Interviewer: How can a nanobody grip a site where charged side chains lie among greasy patches and glycine-rich loops? The target is bacterial thymidylate kinase: MFLAFEGVDGAGKSTQVRLLAQHLEGQGREVLLCREPGGTELGEELRRILLVTGGEMDSEVEVLLFMAARAQLCNKVIRPALEAGKVVISDRFLWSSVVYQGIVGGLGVEEVLAIGRVATRGLLPDLTVLVDLAPEDSHSGLDEDDRMESRGLDFQRQVREGFLSLAEEFPDNFSLIDGGGSVEQVHGRVIKALPQVQS

The starting nanobody is: QVQLVESGGGLVQAGGSLRLSCTASGRTFSIEDMAWFRQAPGKEREFLATVNWENGNKYYMDSVKGRFTISRDKGKNTVYLQMDSLKPEDTAVYYCTALIDDYPLEFYWGQGTQVTVSS

Designer: It has to cover nonpolar surface without stranding charges. Every binding outcome here is a computed judgment of a predicted structure, with nothing measured. Numbering runs sequentially along each chain, not by an antibody scheme.

Interviewer: What about the nanobody mutations tryptophan 53 to aspartate in CDR2 and aspartate 101 to lysine in CDR3?

Designer: The starting design has no reliable pose, so neither residue has known partners. Predicted binding is weaker, and the start remains the current lead. The variant also lacks a convincing pose, leaving no contacts to explain why.

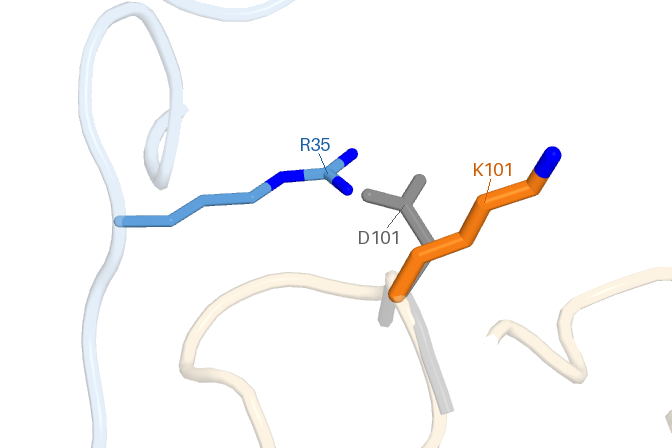
Aspartate 101 to lysine near target Arg35, with old side chains gray, new ones orange and target residues blue. Dashes in these pictures mark polar contacts in a single prediction; the discussion ignores those that don't recur across predictions.

Interviewer: And threonine 28 to glycine and glutamate 32 to phenylalanine in CDR1, with asparagine 52 to serine in CDR2?

Designer: These also begin without defined contacts. Predicted binding is stronger, making this the current lead. Phe32 rests against the target's Arg35 and Arg47, Ser52 grazes Arg47, and Gly28 has no consistent partner. An aromatic ring can lie along arginine side chains, which may help, but the credit is shared.

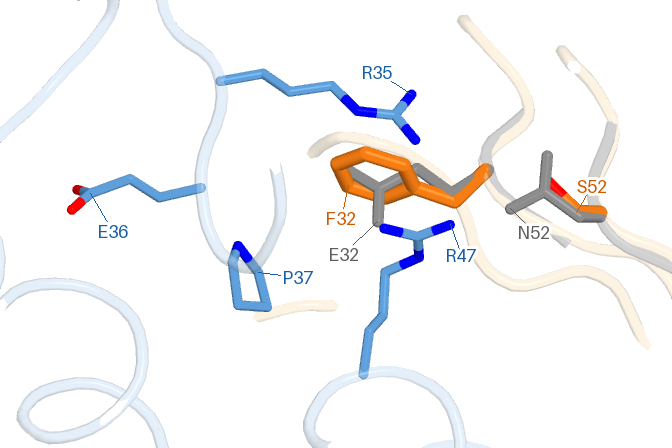
Glutamate 32 to phenylalanine and asparagine 52 to serine, with target Arg35 and Arg47.

Interviewer: What of alanine 35 to serine in CDR1, serine 52 to glycine, and leucine 105 to phenylalanine in CDR3?

Designer: Ala35 brushes target Leu51, Ser52 brushes Arg47, and Leu105 sits against Pro37, Leu50 and Phe66. The predicted effect is strongly negative, so we keep the current lead. No dependable pose survives. Crowding at 105 is plausible, but these mutations cannot be separated.

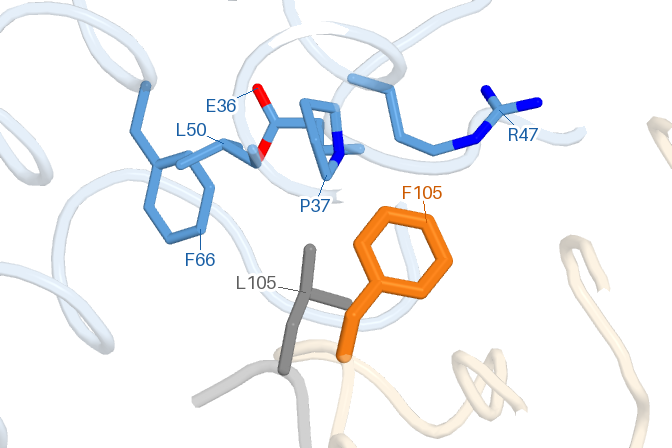
Leucine 105 to phenylalanine, with target Pro37, Leu50 and Phe66.

Interviewer: Suppose we take serine 52 to tyrosine alone?

Designer: The serine makes only that light contact with target Arg47. Tyrosine is predicted to be very damaging and is dropped. The pose becomes uncertain, perhaps because there is too little room for a ring.

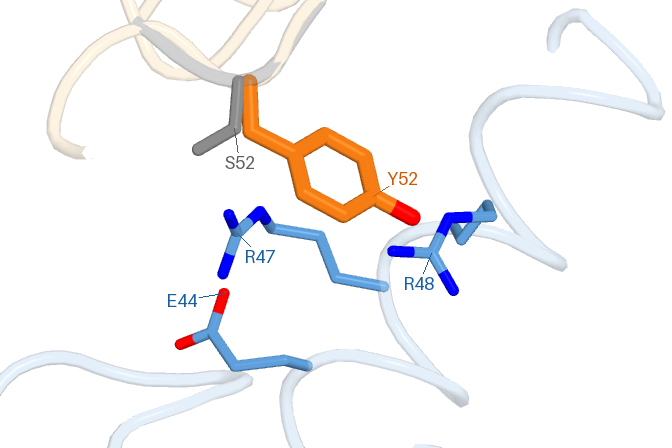
Serine 52 to tyrosine, with target Glu44, Arg47 and Arg48.

Interviewer: How does phenylalanine 107 to valine in CDR3 fare?

Designer: Phe107 covers the target's Leu51, Gly54 and Gly55. Valine is predicted to be advantageous and joins the current lead. It keeps Leu51 and Gly54. Elsewhere, Ser52 gains a hydrogen bond to target Arg47, the Tyr103 backbone bonds to Asp9, and Pro104 meets Phe155, although Thr50 loses its packing on Leu51. A smaller side chain may let the loops settle better.

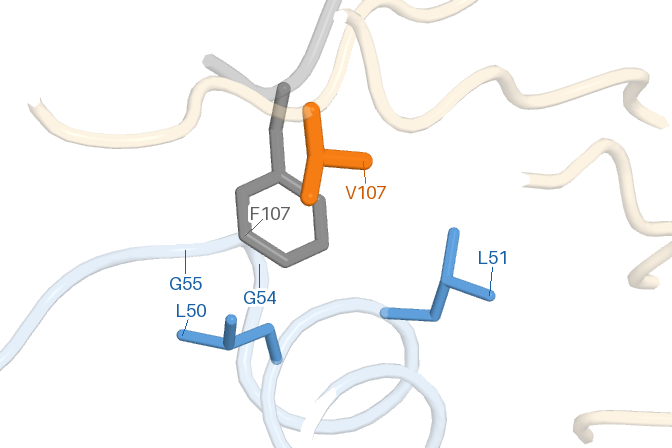
Phenylalanine 107 to valine, with target Leu51, Gly54 and Gly55.

Interviewer: And threonine 50 to asparagine in CDR2?

Designer: Thr50 only skims target Arg48 and Leu51. The predicted effect is positive, and the mutation is carried forward. Asn50 lies more fully against Leu51. With no new hydrogen bond apparent, shape may matter more than polarity.

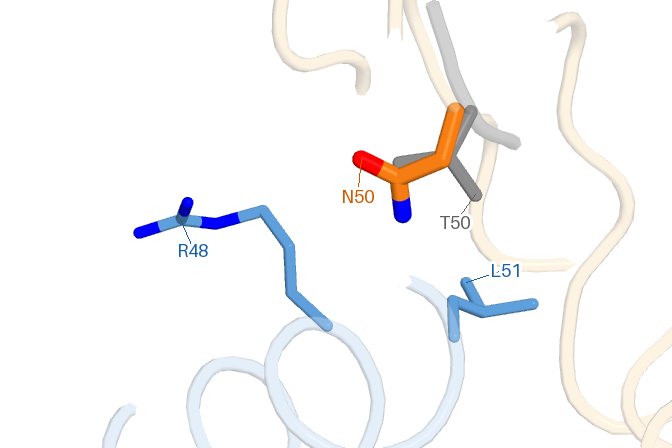
Threonine 50 to asparagine, with target Arg48 and Leu51.

Interviewer: What happens with proline 104 to isoleucine and leucine 105 to valine?

Designer: Pro104 contacts the target's Tyr100 and Phe155, while Leu105 contacts Pro37, Leu50 and Phe66. Predicted binding is stronger, giving a new current lead. The pose shifts: Ile104 adds Val159 to its partners, and Val105 retains only Pro37. The nanobody's Leu99 now reaches Leu50, and its Asp101 trades a salt bridge with Arg35 for bridges with Lys13 and Arg92. Its Tyr103 leaves Phe66, and its Asp102 escapes the like charge of Asp9. The pair seems to reseat CDR3 with better-matched charges.

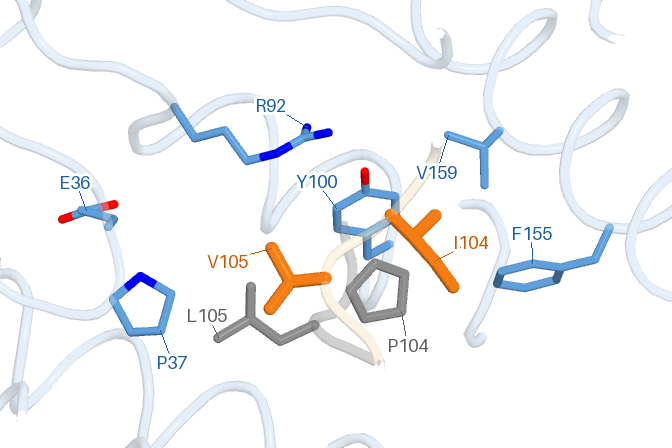
Proline 104 to isoleucine and leucine 105 to valine, with target Pro37, Tyr100, Phe155 and Val159.

Interviewer: Consider aspartate 101 to tyrosine, aspartate 102 to alanine and valine 105 to isoleucine.

Designer: Asp101 pairs with target Lys13 and Arg92, despite nearby Asp91. Asp102 forms a backbone-to-backbone hydrogen bond with Gly10, and Val105 touches Pro37. Predicted binding is much weaker, and the current lead stands. The variant has no trustworthy pose. Tyrosine cannot form those salt bridges, a likely cost, though its companions may contribute.

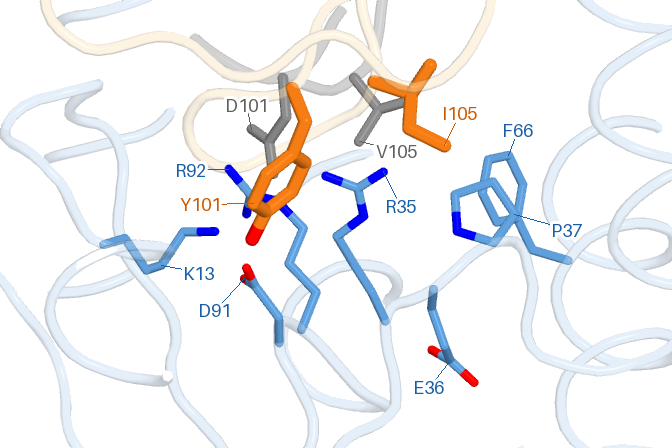
Aspartate 101 to tyrosine and valine 105 to isoleucine, with target Lys13, Pro37, Asp91 and Arg92.

Interviewer: What about arginine 27 to isoleucine and isoleucine 31 to phenylalanine in CDR1, plus tyrosine 59 to aspartate in CDR2?

Designer: Arg27 grazes target Ser138, the Ile31 backbone bonds to Arg35, and Tyr59 leans on Arg48. Together they are predicted to be highly damaging and are discarded. No clear pose emerges. Aspartate could complement Arg48 in charge but lacks the ring's broad surface; which mutation is responsible remains open.

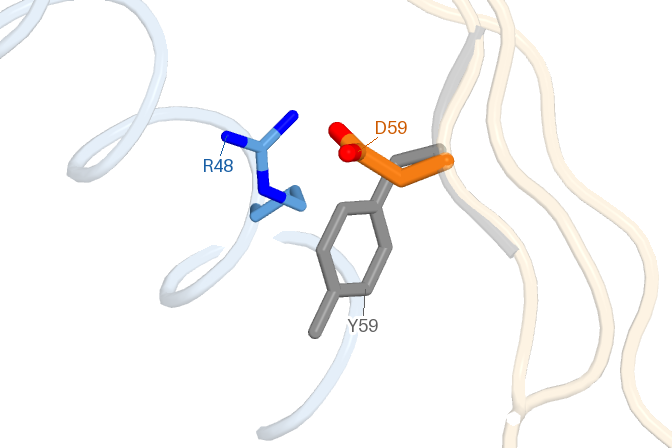
Tyrosine 59 to aspartate, with target Arg48.

Interviewer: And asparagine 50 to threonine, tyrosine 103 to glycine and isoleucine 104 to glutamate?

Designer: Asn50 touches target Leu51. Tyr103 nestles against Val8, Pro135 and Gln156, and hydrogen-bonds to Ser138 and, through its backbone, Arg92. Ile104 meets Tyr100, Phe155 and Val159. The predicted effect is sharply negative, so none is kept. The pose is no longer credible. This variant undoes an earlier gain, removes a ring and puts charge on a hydrophobic patch, any of which could hurt.

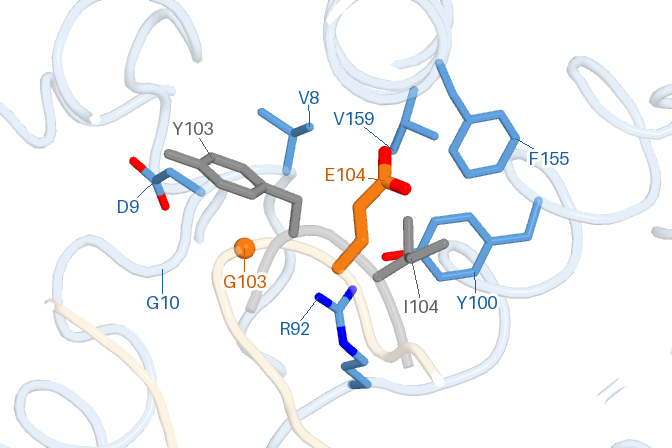
Tyrosine 103 to glycine and isoleucine 104 to glutamate, with target Val8, Arg92, Tyr100, Phe155 and Val159.

Interviewer: How about isoleucine 31 to lysine, threonine 97 to tyrosine in CDR3, and tyrosine 103 to phenylalanine?

Designer: Ile31 has its backbone bond to target Arg35, Thr97 brushes Leu51, and Tyr103 has the contacts just described. Predicted binding is far weaker, leaving the current lead unchanged. No firm pose is found. Phenylalanine lacks the hydroxyl for Ser138, and lysine brings positive charge near Arg35, but neither explanation is isolated.

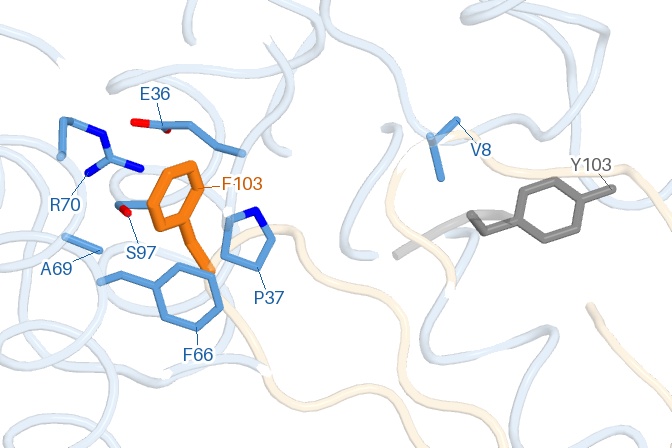
Tyrosine 103 to phenylalanine, with target residues including Val8, Pro37 and Phe66.

Interviewer: What does phenylalanine 32 to alanine do by itself?

Designer: The ring spans the target's Arg35, Glu36, Pro37 and Arg47. Its removal is predicted to be severely damaging, so Phe32 stays. With alanine the pose is unresolved, suggesting that a methyl group cannot replace this broad anchor.

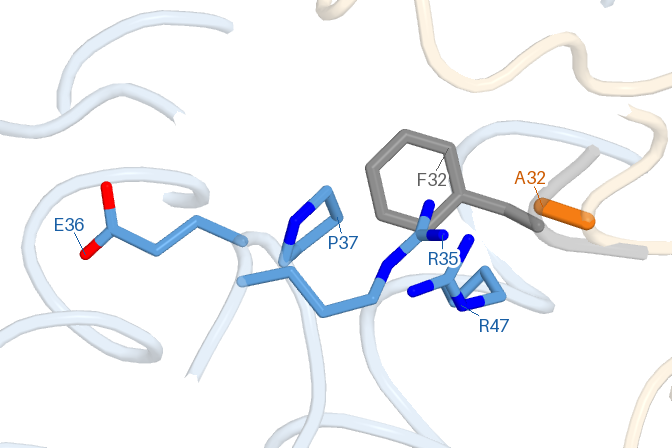
Phenylalanine 32 to alanine, with target Arg35, Glu36, Pro37 and Arg47.

Interviewer: And glycine 28 to leucine, phenylalanine 32 to glycine, and alanine 98 to leucine in CDR3?

Designer: Gly28 skims target Gly10, Phe32 covers that same patch, and Ala98 skims Leu51. Predicted binding is much weaker, and the variant is set aside. Neither leucine finds a steady partner, and Gly32 merely grazes Arg47. In a shifted pose, the nanobody's Arg27, Phe29 and Tyr103 gain contacts, but hydrogen bonds to target Arg35, Glu44 and Arg47 disappear. Given the alanine result, losing the ring is probably a major cause.

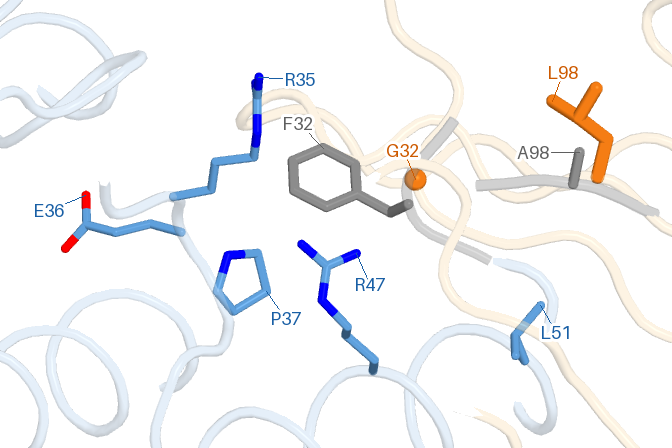
Phenylalanine 32 to glycine and alanine 98 to leucine, with target Arg35, Pro37, Arg47 and Leu51.

Interviewer: What about tyrosine 103 to glycine alone?

Designer: Its side chain engages target Val8, Pro135, Ser138 and Gln156. The predicted effect is strongly negative, and we retain tyrosine. Gly103 makes backbone hydrogen bonds to Arg92 and Tyr100, but the side-chain contacts vanish. Asp101 also loses target Lys13, and Ile104 loses Val159, so the ring probably helps position its neighbors.

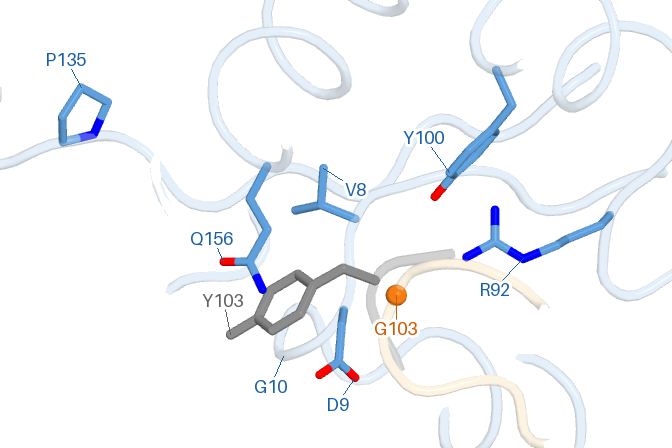
Tyrosine 103 to glycine, with target Val8, Arg92, Tyr100, Pro135 and Gln156.

Interviewer: And valine 107 to tyrosine?

Designer: Val107 now rests on target Gly54. Tyrosine is predicted to be very damaging and is not adopted. It yields no reliable pose. Since valine also outperforms phenylalanine in an earlier background, this spot appears to prefer a compact side chain.

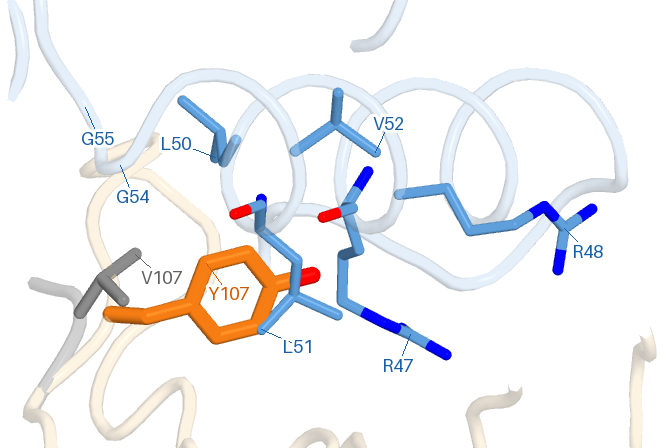
Valine 107 to tyrosine, with target Leu51, Gly54 and Gly55.

Interviewer: Which design comes out best?

Designer: The current lead, carrying Gly28, Phe32, Asn50, Ser52, Ile104, Val105 and Val107. Its predicted binding is far stronger than the start's, though confidence in the interface is only moderate. Its sequence is: QVQLVESGGGLVQAGGSLRLSCTASGRGFSIFDMAWFRQAPGKEREFLANVSWENGNKYYMDSVKGRFTISRDKGKNTVYLQMDSLKPEDTAVYYCTALIDDYIVEVYWGQGTQVTVSS

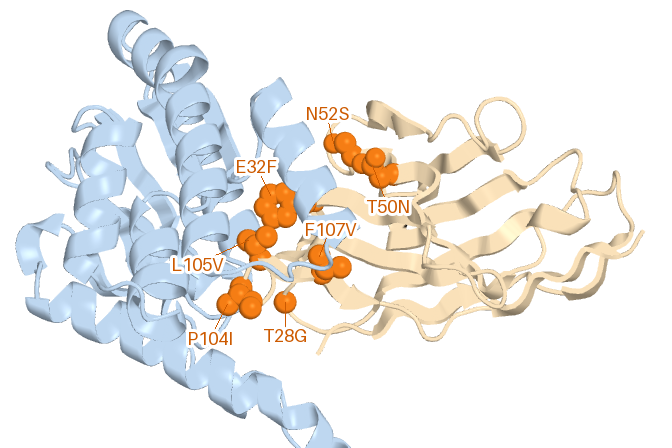
The whole final complex, with the target pale blue, the nanobody pale orange and side chains that differ from the start as orange spheres.

Interviewer: So what does this target want from a binder?

Designer: The predictions favor two aromatic anchors: Phe32 across the target's Arg35, Pro37 and Arg47, and Tyr103 among its Val8, Pro135 and Gln156. They also favor a small polar Ser52 beside target Arg47, Asn50 against Leu51, and a compact Val107 at Gly54. With support only from combined mutations, they favor an acidic Asp101 for target Lys13 and Arg92, a hydrophobic Ile104 for Tyr100, Phe155 and Val159, and a modest Val105 at Pro37. They argue against stripping either anchor or placing bulky rings at nanobody positions 52 and 107.